A tryptophan in a loop of the target, a NUDIX hydrolase from Clostridiaceae, was the landmark of a site that mixed hydrophobic side chains with polar groups and exposed backbone. The binder was an 82-residue minibinder. All structures and changes in binding described here were computed, and none was checked by experiment.

Target sequence: MMDIQLIRKALHNKKPVLLDIVHESAVLIPIVEIDKSCHILFQVRSLSLSKQPGEICFPGGKIEPYETPMECAIRETSEELNILENNIEVMSALDYLVTPFNMAIYSFCGILKDVDIRALDFNQHEVSSIFTVPIEELLRQEPKVSSMMIHTEATDDFPFHLVQNGKAYDWKAGTYPVYFYQYNDYVIWGITAKILKAFLDTIK

Starting binder: SFFFFSFFKFSLTKEEIQQILDDAKDNRPKGFQAVFFILSSNNLETVRIGLDIVREQLKTSKDPKFTQLIIEALERWLKENS

This is the structural model for those sequences.
Amino acid sequence: MMDIQLIRKALHNKKPVLLDIVHESAVLIPIVEIDKSCHILFQVRSLSLSKQPGEICFPGGKIEPYETPMECAIRETSEELNILENNIEVMSALDYLVTPFNMAIYSFCGILKDVDIRALDFNQHEVSSIFTVPIEELLRQEPKVSSMMIHTEATDDFPFHLVQNGKAYDWKAGTYPVYFYQYNDYVIWGITAKILKAFLDTIK
Amino acid sequence: SFFFFSFFKFSLTKEEIQQILDDAKDNRPKGFQAVFFILSSNNLETVRIGLDIVREQLKTSKDPKFTQLIIEALERWLKENS
């Protein structure tokens, strides 16, 4: 029989988790110093990849069961840029991004130390190219913002008979802001721009 | 490895696709972005039109190796989604 003492025992040491997340990734916003100026490094995904070829992104990837999000960000950056983990100094965890598509992205900011960006031997199977943008250029910029609408659609077997007002219930729509940063011939948008904007807003 | 899906589905007119690819011709930064944008449409006809345009661009391209990589990316998507 479930009583208050059994409930209390079951909740002992409960740690909250994000609900409805099926995919967890970690990324690193890499800061590099070039000619005494701080830059953010971006990757362009290889055109040979089956998923999101050509996307501008930060180093990162799927979190494996044996690692923390921070360890994942370091490992993926080391693998993709072909640098040592000791070249990566994590400065801070940043805001988490939860998407409408059951994905959580844990972001970190770190310094790439003792790395020659101009001669970087990055993993060409995963990365087509890299580029850097001065942080001050990004801070001066007002990114363009445009919104997309998000609607829900019930499955065929949705039990409307159990919902007050049935199909006439006020099914809310959401908005999804999309930011656009520009530098030279690059346009940074999508999830990368959302993470970038959150970082820039923090350091302003 | 990092995993992102396109969360949007949209269509582009042939004129819009043509303009995007003309702007990107022989310009690698814009070419990467054009491929990503066209594939993000998740729209079979948009990708097919894009492929036809890039195949025509290959004939006069100053960067045929990169143009061929774009073609291969669009062809791979079509094979997986048709």
């Amino acid at each position: 029989m479930m009583d208050i003492q059994l409930i209390r025992k079951a909740l002992h040491n409960k740690k909250p988790v994000l609900l409805d997340i099926v995919h967890e990734s970690a990324v690193l916003i890499p800061i590099v110093e070039i000619d005494k100026s701080c830059h953010i490094l971006f990757q362009v995904r290889s055109l040979s990849l089956s998923k999101q070829p050509g996307e501008i992104c930060f180093p990162g990837g799927k979190i494996e069961p044996y690692e923390t999000p921070m360890e994942c960000a370091i490992r993926e950056t080391s693998e993709e840029l072909n640098i040592l983990e000791n070249n990566i100094e994590v400065m801070s965890a940043l805001d988490y991004l939860v998407t409408p598509f059951n994905m959580a992205i844990y972001s970190f900011c770190g310094i790439l130390k003792d790395v020659d960006i101009r001669a970087l031997d990055f993993n060409q199977h995963e990365v087509s190219s890299i580029f850097t943008v001065p942080i001050e250029e990004l801070l001066r910029q007002e990114p363009k913002v445009s919104s997309m609408m998000i609607h829900t659609e019930a499955t065929d077997d949705f039990p409307f008979h159990l919902v007050q007002n049935g199909k006439a219930y006020d099914w809310k729509a959401g908005t999804y802001p999309v930011y656009f940063y520009q530098y030279n011939d690059y346009v940074i948008w999508g999830i990368t721009a959302k993470i970038l904007k959150a970082f820039l807003d923090t350091i302003k | 490895s990092f995993f992102f899906f396109s969360f949007f589905k949209f269509s582009l007119t042939k004129e819009e696709i043509q303009q995007i690819l003309d702007d990107a011709k022989d310009n690698r930064p814009k070419g990467f972005q054009a491929v990503f944008f066209i594939l993000s449409s998740n729209n079979l006809e948009t990708v097919r039109i894009g492929l036809d345009i890039v195949r025509e661009q290959l004939k006069t391209s100053k960067d045929p190796k990169f143009t061929q990589l774009i073609i291969e990316a669009l062809e791979r998507w079509l094979k997986e989604n048709s």

Initially, the binder's phenylalanine-rich N-terminal loop lay against target Gln52, Phe101, Met103, Met148 and their neighbors. Its second helix set Phe36 and Phe37 against the landmark, target Trp189, while its fourth helix met target Leu47.

## Design 1

Ser1His + Phe2His + Gln33Lys was predicted to diminish binding greatly, leaving no reliable placement for the binder. Binder Gln33 had hydrogen-bonded to the backbone of target Asp185 and Val187, whereas the two loop residues had only grazed the target. Lysine cannot both donate and accept hydrogen bonds as an amide does, a plausible but unisolated cause.

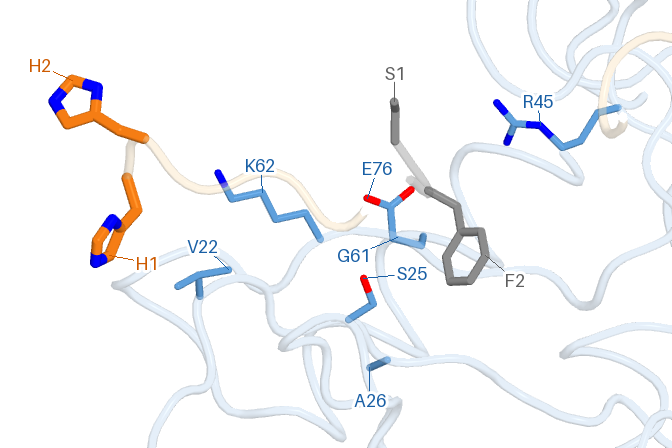
Ser1His and Phe2His overlaid on the earlier pose near target Arg45 and Gly61, with old side chains gray, new ones orange and target residues blue. Throughout, dashed lines are the polar contacts of just the one model drawn; the text counts only contacts that most of the models share.

## Design 2

With Phe8Ala + Leu69Arg, the modelled interface deteriorated severely, and the binder's position became uncertain. Alanine removed a ring that had rested on target Met148 and Tyr176, while arginine brought charge to a fourth-helix position skirting target Leu47. Either could have contributed.

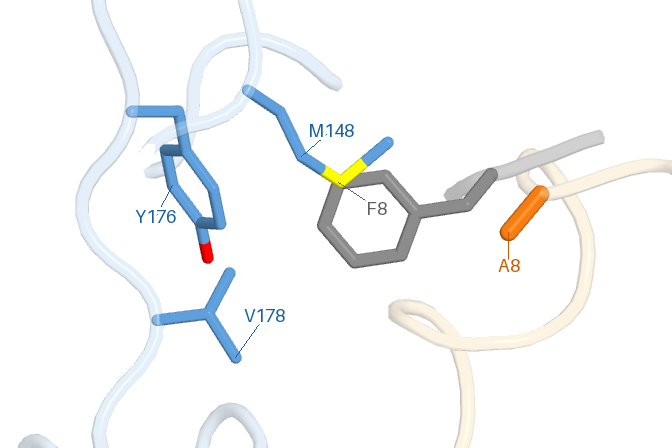
Phe8Ala with target Met148, Tyr176 and Val178.

## Design 3

Gln33Gly + Ala73Phe + Arg76His was computed to be highly unfavorable, and no dependable complex emerged. The mutations replaced both Gln33 and Arg76, binder residues that had hydrogen-bonded to target backbone, the latter at Leu47. Glycine may also have loosened the second helix, and phenylalanine may have crowded target Leu47.

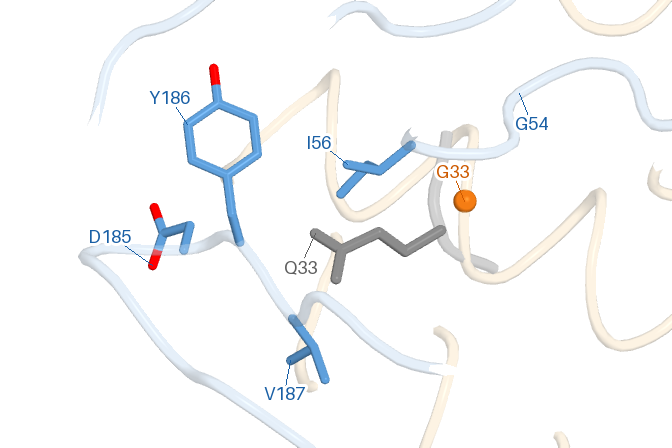
Gln33Gly overlaid on the earlier pose, with target Ile56, Asp185, Tyr186 and Val187.

## Design 4

Predicted binding was stronger with Phe36His + Leu69Glu. Binder His36 kept the old ring's packing against target Gln52, Gly54, Glu55 and Trp189, and added a hydrogen bond to Gln52. Binder Glu69, like leucine, only brushed target Leu47. A polar ring probably suited this partly polar patch, though the mutations were not tested apart. Both were carried forward.

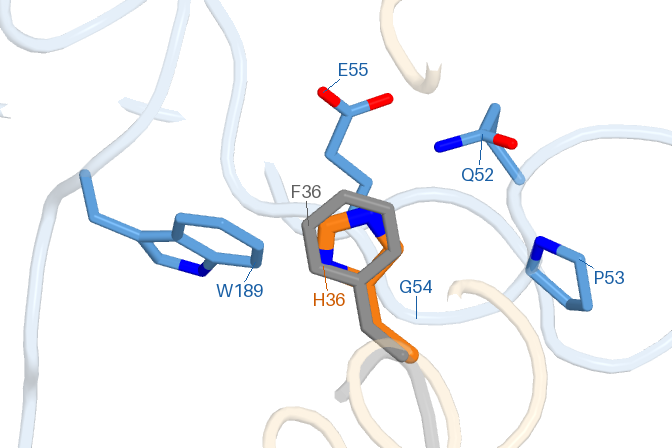
Phe36His with target Gln52, Gly54, Glu55 and Trp189.

## Design 5

Phe7Asn made predicted binding weaker than in the best design so far. The binder's loop ring had lain on target Phe101 and Met103, but asparagine found no lasting partner. The binder shifted, and its Phe8 lost target Phe101, Met148 and Tyr176, suggesting that Phe7 helped hold its neighbor in place.

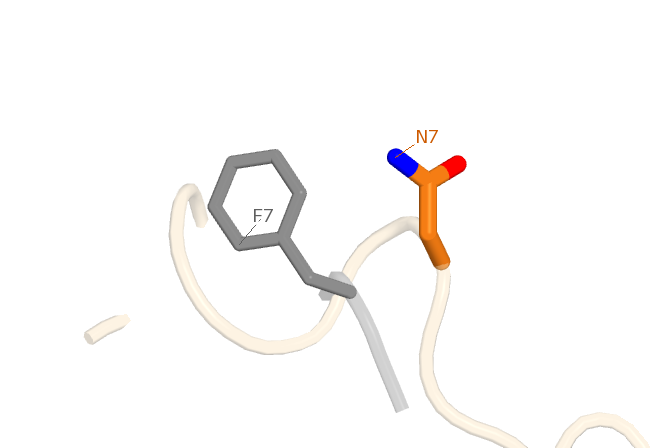
Phe7Asn, with the old binder overlaid on the new pose and no target residue near enough to draw.

## Design 6

The modelled interface deteriorated sharply with Phe37Leu + Phe66Leu + Ala73Lys, and the binder could not be placed with confidence. Binder Phe37 had packed against target Trp189, and binder Phe66 against target Leu47. Leucine preserves hydrophobicity but lacks a broad, flat face, which may have mattered, as may the new charge near Leu47.

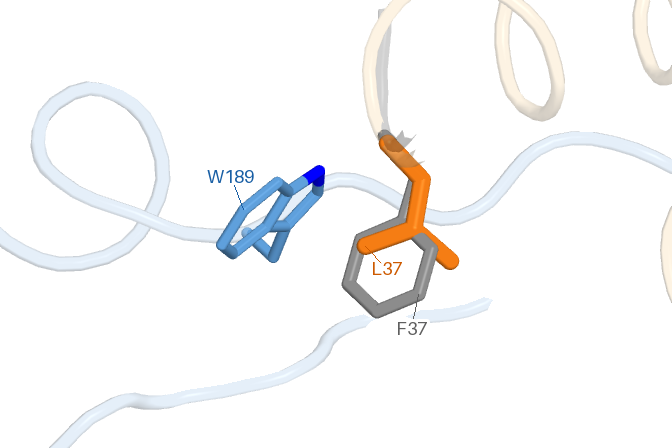
Phe37Leu overlaid on the earlier pose beside target Trp189.

## Design 7

Phe5Val + Gln33Thr + Glu69Val gave far weaker predicted binding, with no trustworthy arrangement of the chains. Binder positions 5 and 69 had made only glancing contacts, so suspicion fell on position 33. Short, branched threonine probably could not reach the target backbone as glutamine had.

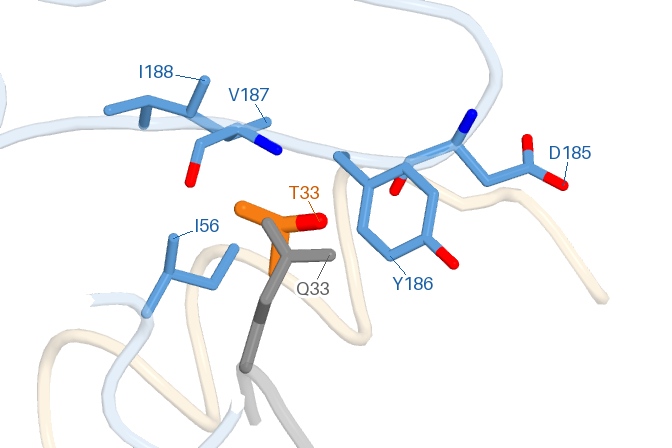
Gln33Thr overlaid on the earlier pose, with target Ile56, Asp185, Tyr186 and Val187.

## Design 8

Phe3Leu + Phe5Tyr + Phe8Met left predicted binding essentially unchanged. Binder Leu3 and Tyr5 replaced marginal contacts with packing on target His23, and Tyr5 also reached target Lys51. Binder Met8 kept target Met148 but traded Phe101 and Tyr176 for Trp189. The loop apparently tolerated these sizeable, largely hydrophobic replacements, but they were not retained.

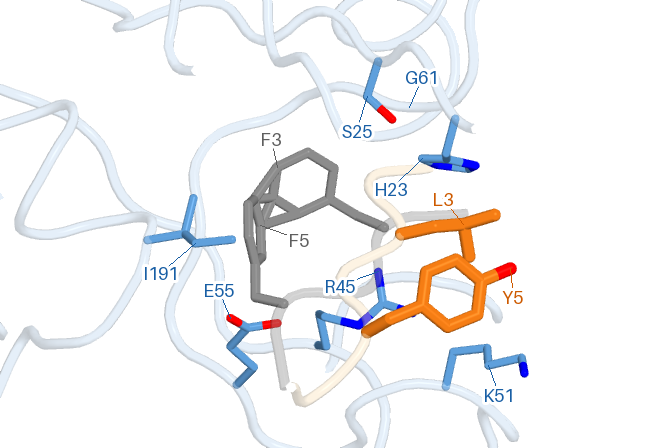
Phe3Leu and Phe5Tyr with target His23, Arg45, Lys51 and Ile191.

## Design 9

Phe7Tyr + His36Lys was predicted to diminish binding steeply, and the bound geometry was unresolved. Lysine removed the binder ring that had both packed against target Trp189 and hydrogen-bonded to target Gln52. Tyrosine added a hydroxyl where the binder had met hydrophobic target Phe101 and Met103, so neither mutation could be blamed alone.

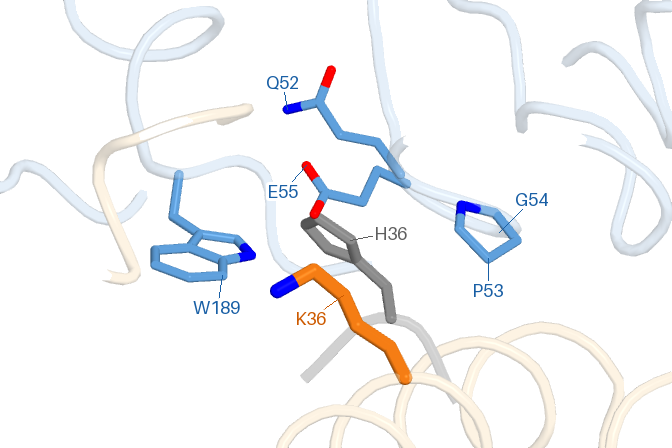
His36Lys with target Gln52, Glu55 and Trp189.

## Design 10

For Phe2Leu + Phe5Leu + Phe8Asp, the computed effect was strongly unfavorable. Binder Asp8 held none of the former ring's contacts, as might be expected of a charge facing hydrophobic surface. The binder moved, its Leu2 gaining a backbone hydrogen bond to target Gln52 and its Leu5 reaching target Phe101 and Tyr176. These gains apparently did not offset the losses, which included packing by binder Phe7 and Gln33.

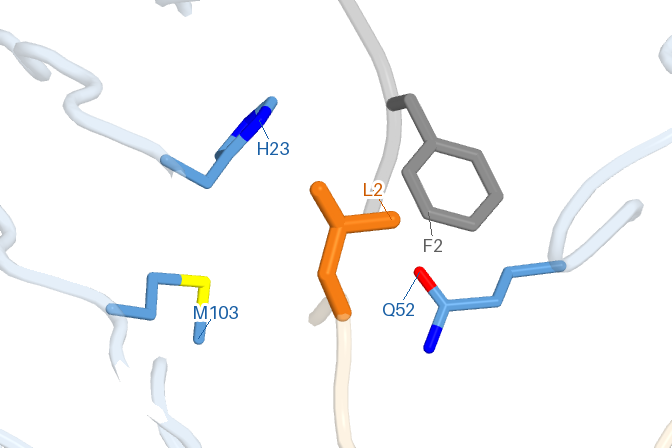
Phe2Leu with target His23, Gln52 and Met103, the old binder overlaid on the new pose.

## Design 11

Predicted binding weakened with Phe8Ala + Glu80Leu. Binder Ala8 no longer reached target Phe101, Met148 or Tyr176, while Leu80 gave up only a faint contact with target Ser50. Binder Phe7 and Gln33 also lost contacts. Together with designs 2, 8 and 10, this suggested that position 8 needed hydrophobic bulk.

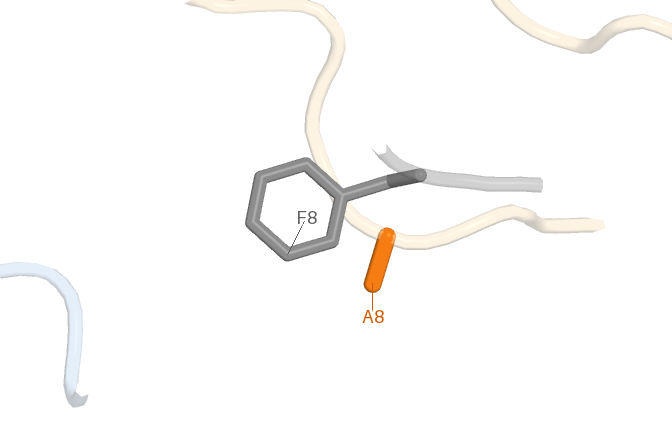
Phe8Ala, with the old binder overlaid on the new pose and no target residue within drawing range.

## Design 12

Phe7Trp + Val35Gly caused a large deterioration in the modelled interface. Binder Trp7 kept target Phe101 and exchanged Met103 for Ile191, while binder Gly35 lost target Leu47. Binder His36 gained a hydrogen bond to the backbone of target Pro53, but binder Phe32 and Gln33 shed contacts. Either the bulkier ring or the flexible glycine may have unsettled the second helix.

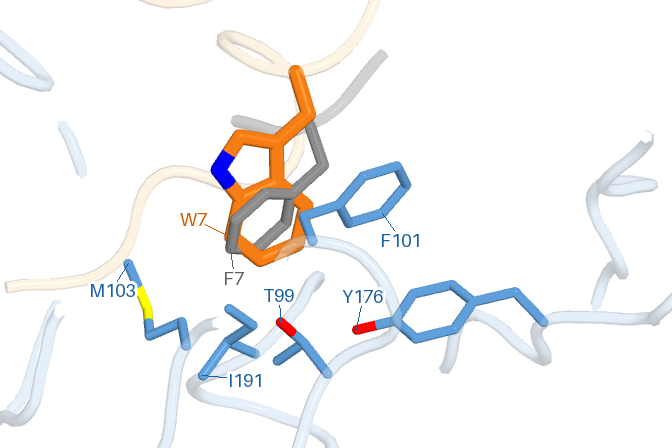
Phe7Trp with target Phe101, Met103 and Ile191.

## Design 13

Ser6Asn + Leu44Lys + Gly50Ala was predicted to boost binding. The contacts did not explain this: binder position 6 still only skimmed target Gln52, positions 44 and 50 had no steady target partner, and binder Gln33 lost its packing on target Val187. Alanine might have stabilized the third helix. All three mutations joined the best design so far.

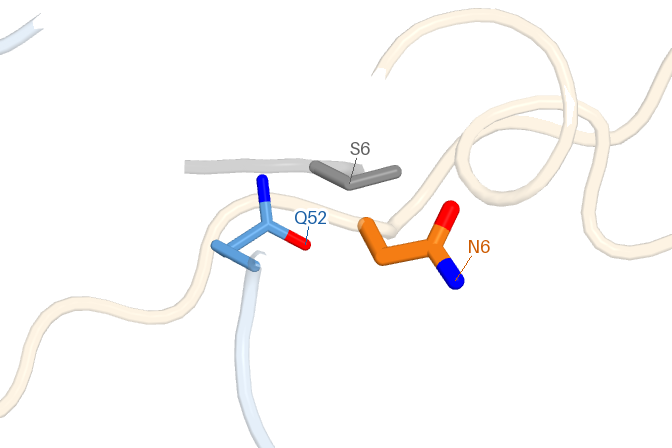
Ser6Asn beside target Gln52.

## Design 14

Phe3Tyr + Phe5Arg + Glu80Lys was computed to be unfavorable. Binder Tyr3 gained packing on target His23, Ser25 and Met103, and position 80 stayed peripheral. However, binder Phe5 had by now settled against target Met103 and Ile191, whereas arginine merely grazed target Gln52. Losing that hydrophobic contact may have outweighed the gains.

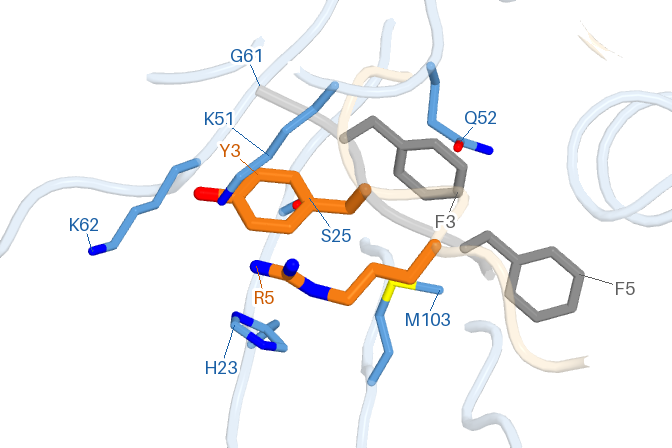
Phe3Tyr and Phe5Arg with target His23, Ser25, Gln52 and Met103.

## Design 15

Predicted binding was much weaker with Phe32Trp + Glu69Arg, and no convincing pose remained. Binder Phe32 had fitted among target Val44, Leu47, Gly54 and Ser128, where tryptophan may have been too large. Arginine at binder position 69, also present in design 2, was another possible cause.

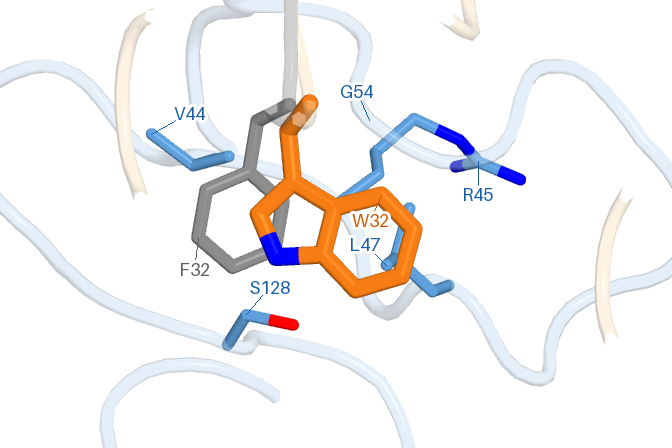
Phe32Trp overlaid on the earlier pose, with target Val44, Leu47, Gly54 and Ser128.

## Design 16

With Phe7Tyr + Val35Asn, the modelled interface deteriorated greatly, leaving the new contacts uncertain. Binder Phe7 had leaned on target Phe101, and binder Val35 on target Leu47. Both mutations added polarity at hydrophobic contacts, where shedding water was probably costly.

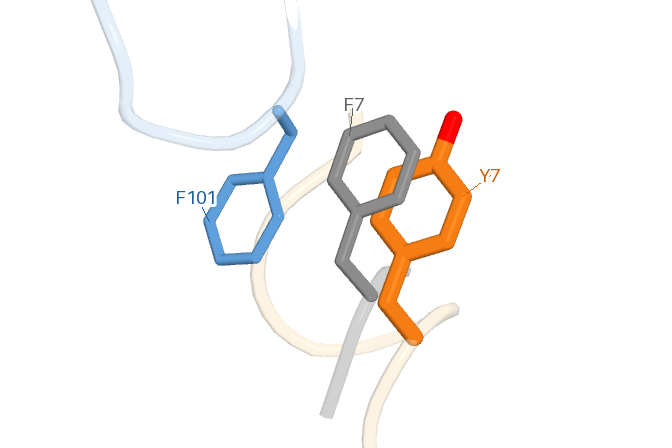
Phe7Tyr beside target Phe101.

## Design 17

Phe32Glu improved the modelled interface. Binder Glu32 kept packing against target Val44, gave up Leu47 and Gly54, and hydrogen-bonded to target Ser128 and Ser129. Binder Phe4 also gained target Ile191, and binder Val35 gained target Pro53. Glutamate's methylenes probably suited the valine while its carboxylate satisfied the serines. This single mutation was kept.

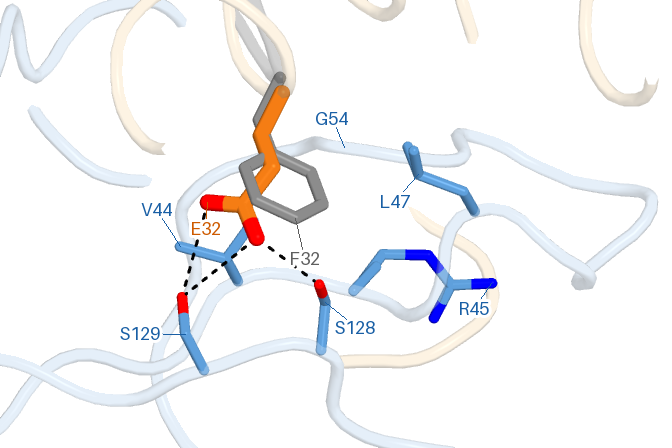
Phe32Glu with target Val44, Leu47, Ser128 and Ser129.

## The final design

Design 17 was the best overall, with far stronger predicted binding than the start. It carried Ser6Asn + Phe32Glu + Phe36His + Leu44Lys + Gly50Ala + Leu69Glu.

Final binder: SFFFFNFFKFSLTKEEIQQILDDAKDNRPKGEQAVHFILSSNNKETVRIALDIVREQLKTSKDPKFTQEIIEALERWLKENS

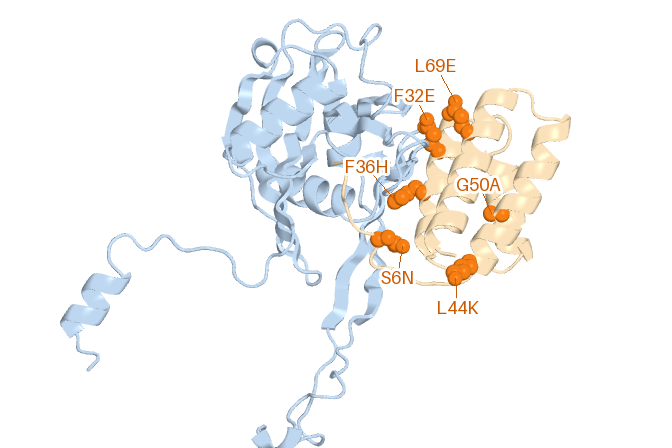
The final complex, with the target pale blue, the binder pale orange and side chains that differ from the start as orange spheres.

## What the predictions favored

The predictions favored a second helix that combined packing with well-placed polar groups: glutamate at binder position 32 for target Ser128 and Ser129, glutamine at 33 for the backbone of target Asp185 and Val187, and histidine at 36 between target Gln52 and Trp189. Around these, the best models kept binder Phe37 on target Trp189, binder Val35 and Phe66 on target Leu47, and binder Arg76 bonded to that leucine's backbone.

In the binder's loop, they favored phenylalanine at 7 against target Phe101 and a large hydrophobic residue at 8 against target Met148. Binder Phe4 also packed broadly but was never varied.

The predictions argued against asparagine at binder position 7. Less certainly, because the mutations came in combinations, they also disfavored tyrosine or tryptophan at 7, small or charged residues at 8, tryptophan at 32, replacing Gln33, losing hydrophobic contact at 35, lysine at 36 and arginine at 5 or 69.